Antibody side chains against a helical site on H-NS

This site on an H-NS histone family protein from Pseudomonadota is long, mostly helical and chemically mixed. A few hydrophobic residues lie among acidic ones at one end, while glutamines, lysine and small side chains line the other. A binder has to cover the nonpolar surface without leaving the charges and amides beside it short of partners.

Target sequence: MNLTQLLDEISKLDNATFVELTNQLSAQRQKRAQEIQAAAEQQIAVLTGGEAKAKGKRRPAAAKYVHPQSGQTWTGQGRQPKWFSEYLEKGGNEEDLKIK

Starting antibody Fv: VH: DVQLQESGPSLVKPSQTLSLTCSVTGDSITRSIWSWIRKFPGNRLEYMGYVFTDDLTSYNPSLKSRISITRDTSKNQYYLDLNSVTTEDTATYYCANVAGTYWGQGTLVTVSA VL: DIVLTQSPATLSVTPGNSVSLSCRASQSVDSFLHWYQQKSHESPRLLIKYASQLVSGIPSRFRGRGRGTRFRLSINSVETEDFGMYFCQQTMNNPRTFGGGTKLEIK

Predicted starting complex, target first:
């Protein structure tokens, strides 16, 4: 559904349903404003010479690869682990190690 | 003058699909967003989801793998399909508009072997 | 899921007296909190929308208040037709959720 089709369907709504929709959009706008404010506060804390002080920061990058037998993982960032390099050297395919 | 009426089976066996119809009279279903709510024994209400258009639905995450809510504007009806039911799905099922101002009478569906 | 906790579970009252029912949300629902009445063998009836807005056709003895996580429904001078179940509902987040209900019964 494209935006023009959506606006056409909204235009058909009775007044009570339209008001419900506008109230839900207002709530979503408030949630987004709060998220932007929190992100800005975090960035300001970083720029004022400190490490980010907020708890619950985003998780470290998710693992992208896993060794099929040992269960060791790698994010795909930084230096390749020896187990990853050895697998490729033995003729393995990188795709075989990706977490699906 | 808007009226909603649920219809469908009152008894469904476990593992089957529960299928209900809500018939709307007195206005076109294109004028609102339409929901299904159920009430379990013991007076617990659960919001199941709603349909706005054929492409825009919202489902309770606890039901998302099993639920489908659809509409047919030519018949002025909308539907509930709940797959793979168990005895825990025994409830009175209501159709209602999303604003909550119009409700059907409710239909008891018992899931029993 | 946002959990709505209603108290008391049962409230016994003599007609003519006033009562207040509580609904507490596990997180802020702002003003997206609504009140329903359900009498025996009837469908739910919307009384109050958006915490405090009286629905057309509902008697003025019903009054809602609250914002955020704490809400109350007041009924001034309870009448015999007011006995039944009362449910709060939040519509801030999916899934929309209901409270467990308060039974209003004759003392």
């Amino acid at each position: 559904m494209n935006l023009t089709q959506l606006l056409d369907e909204i235009s058909k709504l009775d007044n009570a349903t339209f008001v419900e929709l506008t109230n839900q959009l207002s709530a979503q706008r408030q949630k987004r404003a709060q998220e932007i404010q929190a992100a800005a506060e975090q960035q300001i804390a970083v720029l004022t010479g400190g490490e980010a002080k907020a708890k619950g920061k985003r998780r470290p990058a998710a693992a992208k690869y896993v060794h099929p037998q040992s269960g060791q993982t790698w994010t795909g960032q930084g230096r390749q682990p020896k187990w990853f390099s050895e697998y490729l050297e033995k003729g393995g395919n990188e795709e075989d190690l990706k977490i699906k | 003058d808007v009226q909603l009426q649920e219809s469908g089976p009152s008894l469904v066996k476990p593992s089957q699909t529960l299928s209900l119809t809500c018939s709307v009279t007195g206005d076109s279903i294109t004028r609102s967003i339409w929901s299904w709510i159920r009430k379990f024994p013991g007076n617990r209400l659960e919001y199941m989801g709603y349909v706005f258009t054929d492409d825009l639905t919202s489902y309770n995450p606890s039901l998302k793998s099993r639920i489908s809510i659809t509409r047919d504007t030519s018949k002025n009806q909308y539907y509930l399909d709940l797959n793979s039911v168990t005895t825990e799905d025994t409830a009175t099922y209501y159709c209602a508009n999303v604003a909550g101002t119009y409700w059907g009478q409710g239909t008891l569906v018992t899931v029993s072997a | 899921d946002i959990v709505l906790t209603q108290s008391p579970a049962t409230l016994s009252v003599t007609p003519g007296n006033s009562v207040s029912l509580s609904c507490r949300a596990s997180q802020s629902v702002d003003s997206f909190l609504h009140w329903y009445q359900q009498k025996s063998h009837e469908s739910p009836r919307l009384l109050i929308k958006y915490a405090s807005q009286l629905v057309s056709g509902i008697p003025s003895r019903f009054r809602g208040r609250g914002r955020g996580t704490r809400f109350r429904l007041s009924i001034n001078s309870v009448e015999t037709e007011d006995f039944g179940m009362y449910f709060c509902q939040q519509t801030m987040n999916n899934p929309r959720t209901f409270g467990g209900g308060t039974k209003l019964e004759i003392k």

All structures and binding outcomes here come from computation, and none has been measured. Binder residues carry H: for the heavy chain or L: for the light chain and are numbered sequentially along each, not by an antibody scheme. Target residues have no prefix. Each mutant is compared with the parent, the best design up to that point.

In the starting model, the heavy chain covers the target from M1 to T17, with H:F52 against E9, I10 and L13, and the framework residue H:R71 in a salt bridge with E9. The light chain takes over at E20, which pairs with L:R96 and L:Y50, and continues along the helix past N23, Q24 and A27.

The first mutant combines V to I at position H:98, in CDR-H3, with N to F at position L:93, in CDR-L3. The valine only grazes T17 and E20, and the asparagine hardly reaches K31. The pair is predicted to improve binding and becomes the parent. H:I98 now rests against E20 and L:F93 against K31. The pose shifts, so that L:F32 trades Q24 for S26 and L:M92 meets Q30. Larger nonpolar side chains probably help by covering the methylene groups of glutamate and lysine, though neither replacement can be credited alone.

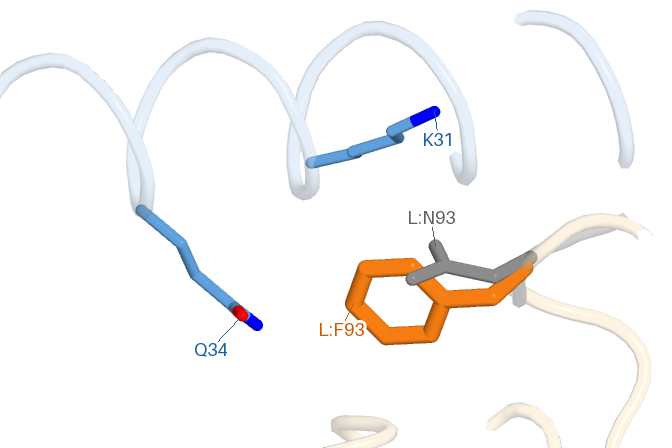
N to F at position L:93 near K31 and Q34, with the old side chain overlaid in gray, the new one in orange and target residues in blue. The close-ups each come from a single predicted structure, whose polar contacts are dashed; some don't hold up in repeat predictions, and the text doesn't count them.

The next mutant carries S to W at position H:32, in CDR-H1, and D to L at position H:55, in CDR-H2. The serine lies against T17 and hydrogen bonds to it, while the aspartate touches M1. Together the replacements are predicted to impair binding, and the parent stays. The tryptophan lies on D14 instead of T17. H:L55 keeps contact with M1 but H:L56 loses it, and H:R31 gains a salt bridge with D14. Giving up a small, well-placed hydroxyl may cost more than that new ion pair returns.

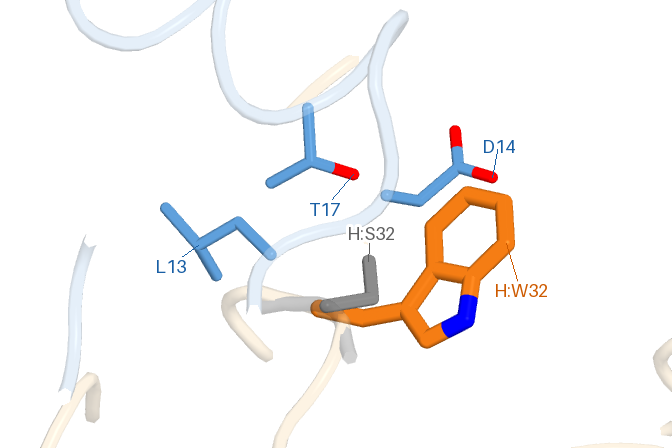
S to W at position H:32, shown with L13, D14 and T17.

R to L at position H:31 comes together with F to I at position H:52. The arginine leans on D14, and their backbones share a hydrogen bond. The phenylalanine covers E9, I10 and L13. This mutant is predicted to impair binding and is set aside. Neither new residue holds a steady contact, the pose shifts, and H:T53 and H:L56 come away from M1. Isoleucine is hydrophobic too, but it may lack the reach and breadth to span this patch.

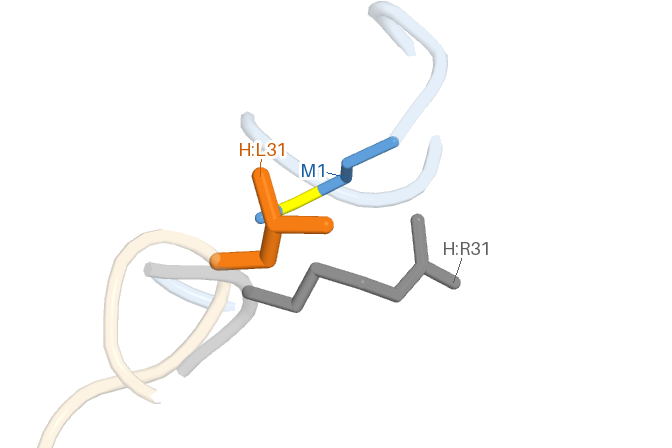
R to L at position H:31, overlaid on the mutant's pose with M1.

Another mutant pairs D to R at position H:55 with S to G at position L:28, in CDR-L1. The aspartate sits on M1, and the serine just brushes Q34 at the opposite end of the site. Predicted binding is essentially unchanged, so the parent is retained. The arginine still lies against M1, and the glycine backbone makes a hydrogen bond to Q34. That a charge reversal passes so quietly suggests that the charge at H:55 matters little, unless the two replacements offset each other.

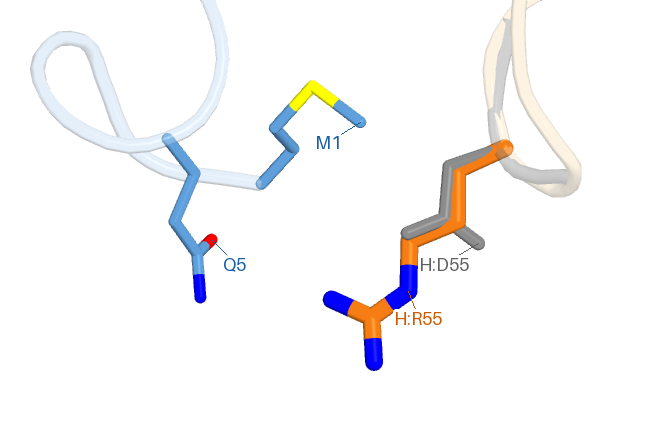
D to R at position H:55, shown with M1 and Q5.

I to T at position H:33 is tested with F to L at position L:32. The isoleucine presses on T17, and the phenylalanine lies across N23, S26 and A27. The combination is predicted to impair binding severely and is dropped. The model no longer places the antibody with confidence, so there are no new contacts to interpret. Shrinking a nonpolar contact on each chain at once may remove too much support, but the share of each is unknown.

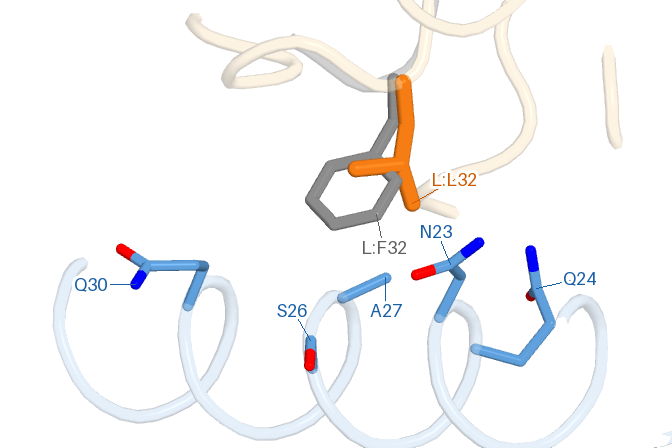
F to L at position L:32, laid onto the parent's pose with N23, Q24, S26, A27 and Q30.

A single replacement, L to G at position H:56, removes a CDR-H2 side chain that rests on M1. It is predicted to impair binding greatly, and the parent stands. No reliable pose emerges. The M1 contact alone hardly explains so large an effect, and glycine may also loosen the loop that presents H:F52.

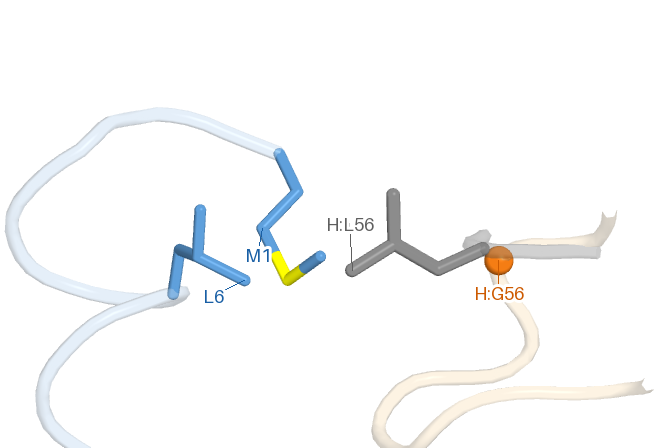
L to G at position H:56, shown with M1 and L6.

Next come R to Y at position H:31 and F to M at position H:52, replacing the arginine on D14 and the ring over E9, I10 and L13. A large impairment of binding is predicted, and neither replacement is kept. The antibody adopts a different pose, with the tyrosine on M1 and the methionine touching only I10. A flexible chain seems a poor substitute for a flat ring here, although the lost hold on D14 could matter as much.

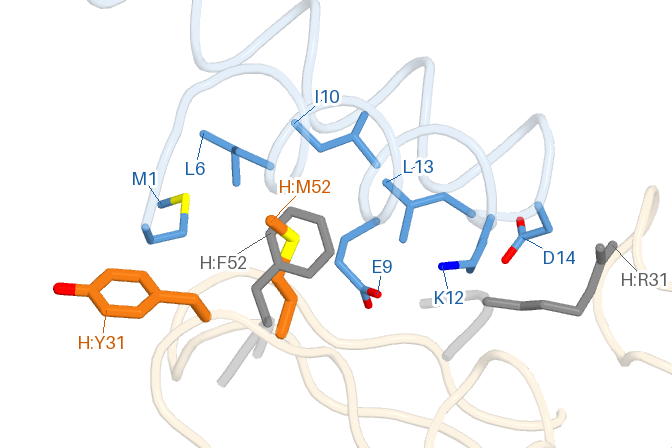
F to M at position H:52 and R to Y at position H:31, shown with M1, L6, E9, I10, K12, L13 and D14.

T to S at position H:30 takes a methyl group from a CDR-H1 residue that only skims K12 and L13. Predicted binding stays about level, and the threonine remains. Serine makes the same faint contacts, so the methyl group appears to contribute little at this edge of the interface.

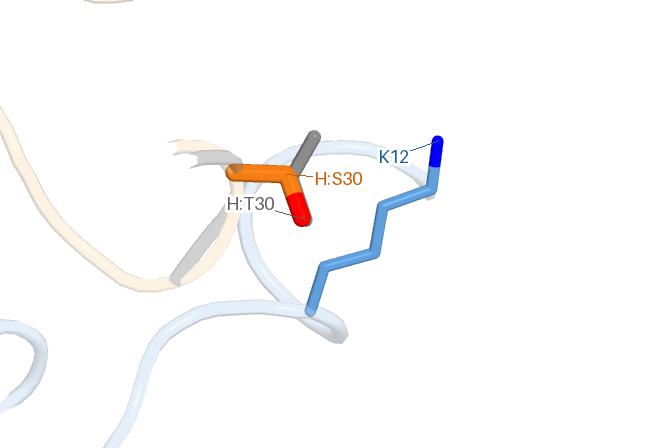
T to S at position H:30, shown with K12.

In the light chain, Y to G at position L:50 is combined with F to L at position L:93. The tyrosine, in CDR-L2, hydrogen bonds to E20 and N23 and lies against N23, while the phenylalanine covers K31. This pair is predicted to impair binding sharply and is not carried forward. The model cannot settle on a pose. Glycine supplies neither ring nor hydroxyl, which is a plausible cause, but the smaller residue at L:93 may contribute.

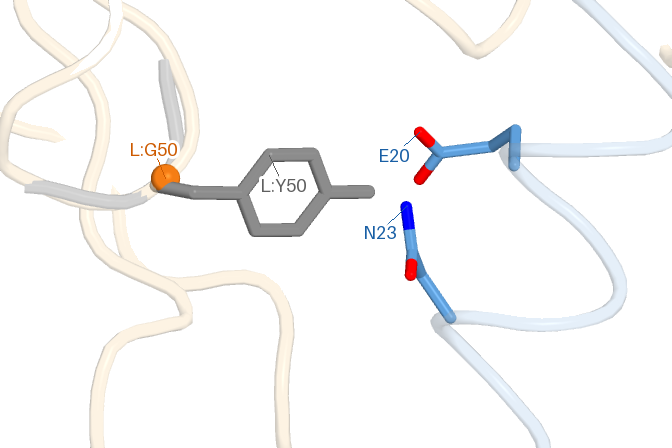
Y to G at position L:50, laid onto the parent's pose with E20 and N23.

Y to P at position L:50 changes that same partner of E20 and N23 by itself. The prediction is that binding is heavily impaired, so the tyrosine stays. Proline makes no lasting contact, and the antibody sits in a different pose. Replacing this residue is thus enough to upset the modelled complex, probably because proline cannot donate a hydrogen bond and may also distort the loop.

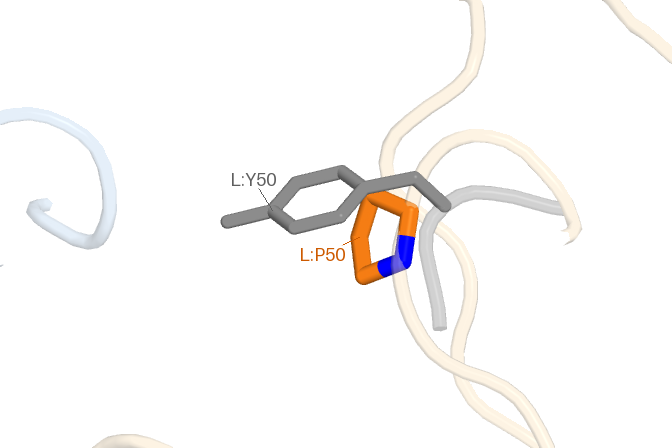
Y to P at position L:50, overlaid on the mutant's pose, with no target residue near enough to be drawn.

A to V at position H:99 is joined by M to F at position L:92. The alanine, in CDR-H3, scarcely touches E20, and the methionine, in CDR-L3, lies along Q30 and K31. These replacements are predicted to improve binding, and the mutant becomes the parent. H:V99 sits against A16, while L:F92 covers A27 and K31 and hydrogen bonds to K31 through its backbone. The pose shifts and L:F32 leaves S26. Both target alanines leave room on the helix surface that bulkier nonpolar groups may fill, though the two effects cannot be separated.

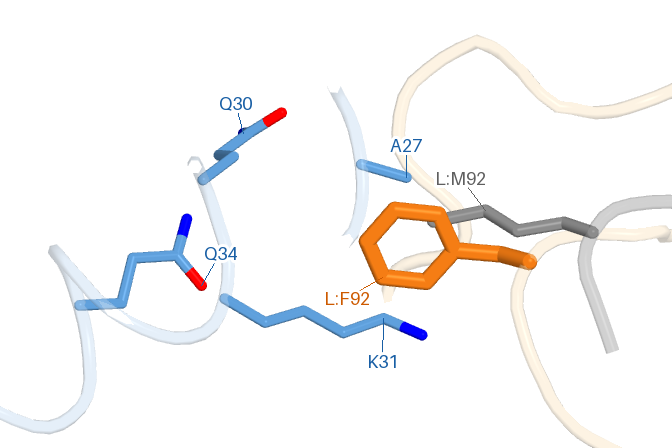
M to F at position L:92, shown with A27, Q30, K31 and Q34.

From this parent, D to I at position H:55 is made with Y to R at position L:50. The aspartate now hydrogen bonds to the backbone of M1 as well as resting on it, and the tyrosine still bridges E20 and N23. The mutant is predicted to impair binding and is discarded. In a shifted pose, the isoleucine touches M1 without the hydrogen bond. The arginine keeps both kinds of contact with N23 but does not engage E20, despite its opposite charge. Placement seems to count for more than charge at L:50, although either lost bond could be responsible.

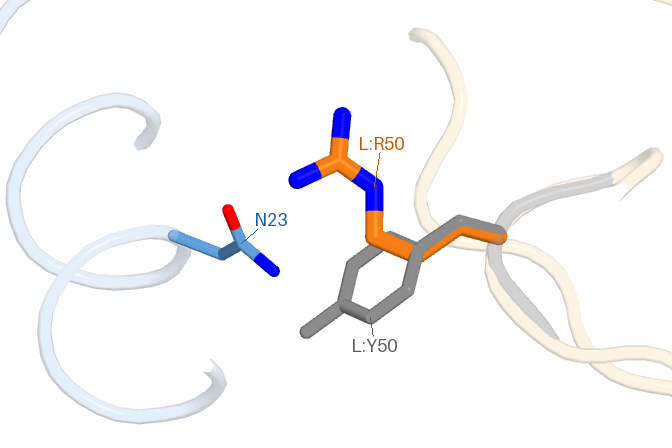
Y to R at position L:50, overlaid on the mutant's pose with N23.

Within CDR-L1, D to Y at position L:30 accompanies F to L at position L:32. The aspartate is barely in reach of Q30, and the phenylalanine rests on N23 and A27. No clear change in binding is predicted, and the parent is kept. The tyrosine spreads over A27, Q30, K31 and Q34 and hydrogen bonds to Q34, while the leucine touches N23, Q24 and A27. The pose shifts and L:F92 gains Q28, but its backbone bond to K31 is lost, as is the salt bridge between H:R71 and E9. Gains and losses apparently cancel. Leucine at L:32 is tolerable in this setting, so it need not have caused the earlier loss of pose by itself.

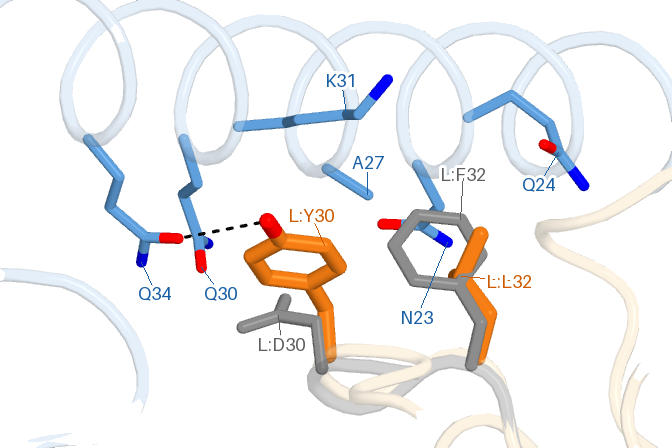
F to L at position L:32 and D to Y at position L:30, overlaid on the mutant's pose with N23, Q24, A27, Q30, K31 and Q34.

F to Y at position L:32 adds only a hydroxyl to the ring that lies on N23 and A27. It is predicted to improve binding, giving a new parent. With a shift in pose, the tyrosine keeps that packing and adds hydrogen bonds to the backbone of N23 and A27. The gain belongs to this replacement alone, and it probably comes from adding a polar anchor at no cost in nonpolar contact.

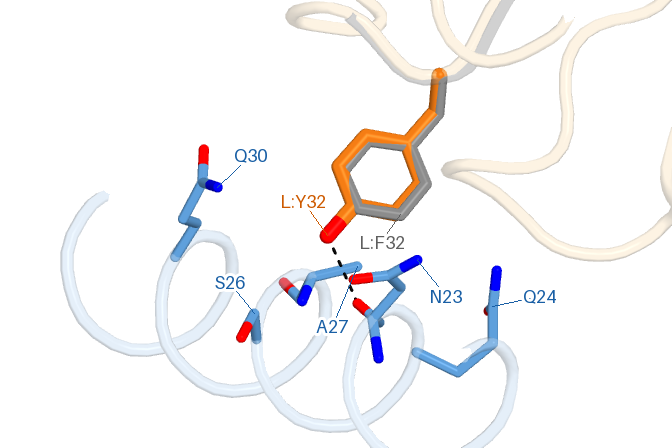
F to Y at position L:32, overlaid on the mutant's pose with N23, Q24, S26, A27 and Q30.

F to V at position H:52 is paired with R to N at position L:96. The phenylalanine spans E9, I10 and L13, and the arginine, in CDR-L3, forms the salt bridge with E20. Together they are predicted to impair binding drastically, and the parent is unchanged. Neither shorter side chain keeps a steady contact, and H:L56 lets go of M1. The likely cause is the loss of a hydrophobic anchor and an ion pair together, in unknown proportion.

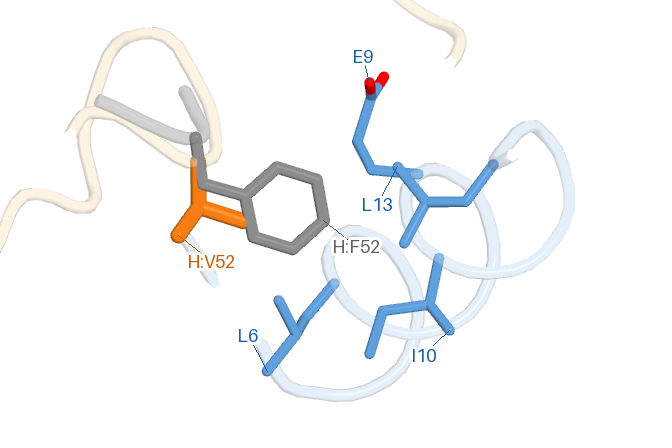
F to V at position H:52, shown with L6, E9, I10 and L13.

The best design overall is therefore the parent carrying H:I98, H:V99, L:Y32, L:F92 and L:F93. It is predicted to bind far better than the starting antibody, with moderate confidence in the modelled interface.

Final antibody Fv: VH: DVQLQESGPSLVKPSQTLSLTCSVTGDSITRSIWSWIRKFPGNRLEYMGYVFTDDLTSYNPSLKSRISITRDTSKNQYYLDLNSVTTEDTATYYCANIVGTYWGQGTLVTVSA VL: DIVLTQSPATLSVTPGNSVSLSCRASQSVDSYLHWYQQKSHESPRLLIKYASQLVSGIPSRFRGRGRGTRFRLSINSVETEDFGMYFCQQTFFNPRTFGGGTKLEIK

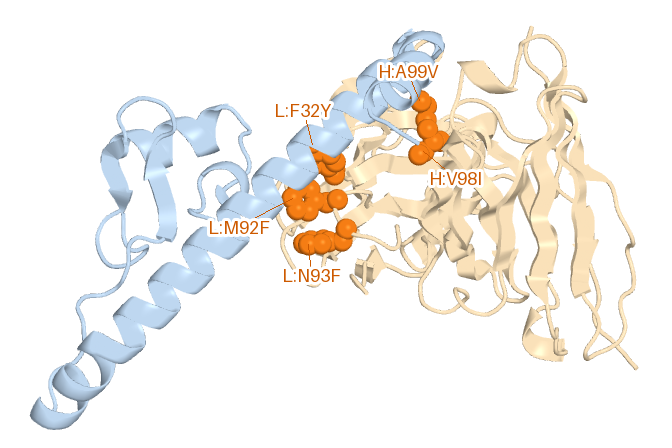
The whole final complex, with the target in pale blue, the binder in pale orange and side chains that differ from the start as orange spheres.

At the N-terminal end of this target, the predictions favor a broad aromatic ring at H:52 over E9, I10 and L13, with leucine at H:56 against M1. They also favor keeping H:R31 on D14, and H:S32 and H:I33 on T17, although these residues and H:F52 are only ever replaced in pairs. The acidic residues are met by arginines, H:R71 for E9 and L:R96 for E20, and tyrosine at L:50 serves both E20 and N23. H:D27 still sits near the like charge of D14, and the effect of changing it is untested.

Further along the helix, the predictions favor somewhat larger aliphatic residues at H:98 and H:99, near E20 and A16, and aromatic rings at L:92 and L:93 over A27, Q30 and K31. Tyrosine at L:32, which both packs and bonds to the target backbone, is the one gain traced to a single replacement. The predictions argue against glycine or proline at the loop contacts H:56 and L:50, against trading the ring at H:52 for an aliphatic chain, and against adding bulk or charge at the price of an existing hydrogen bond or salt bridge.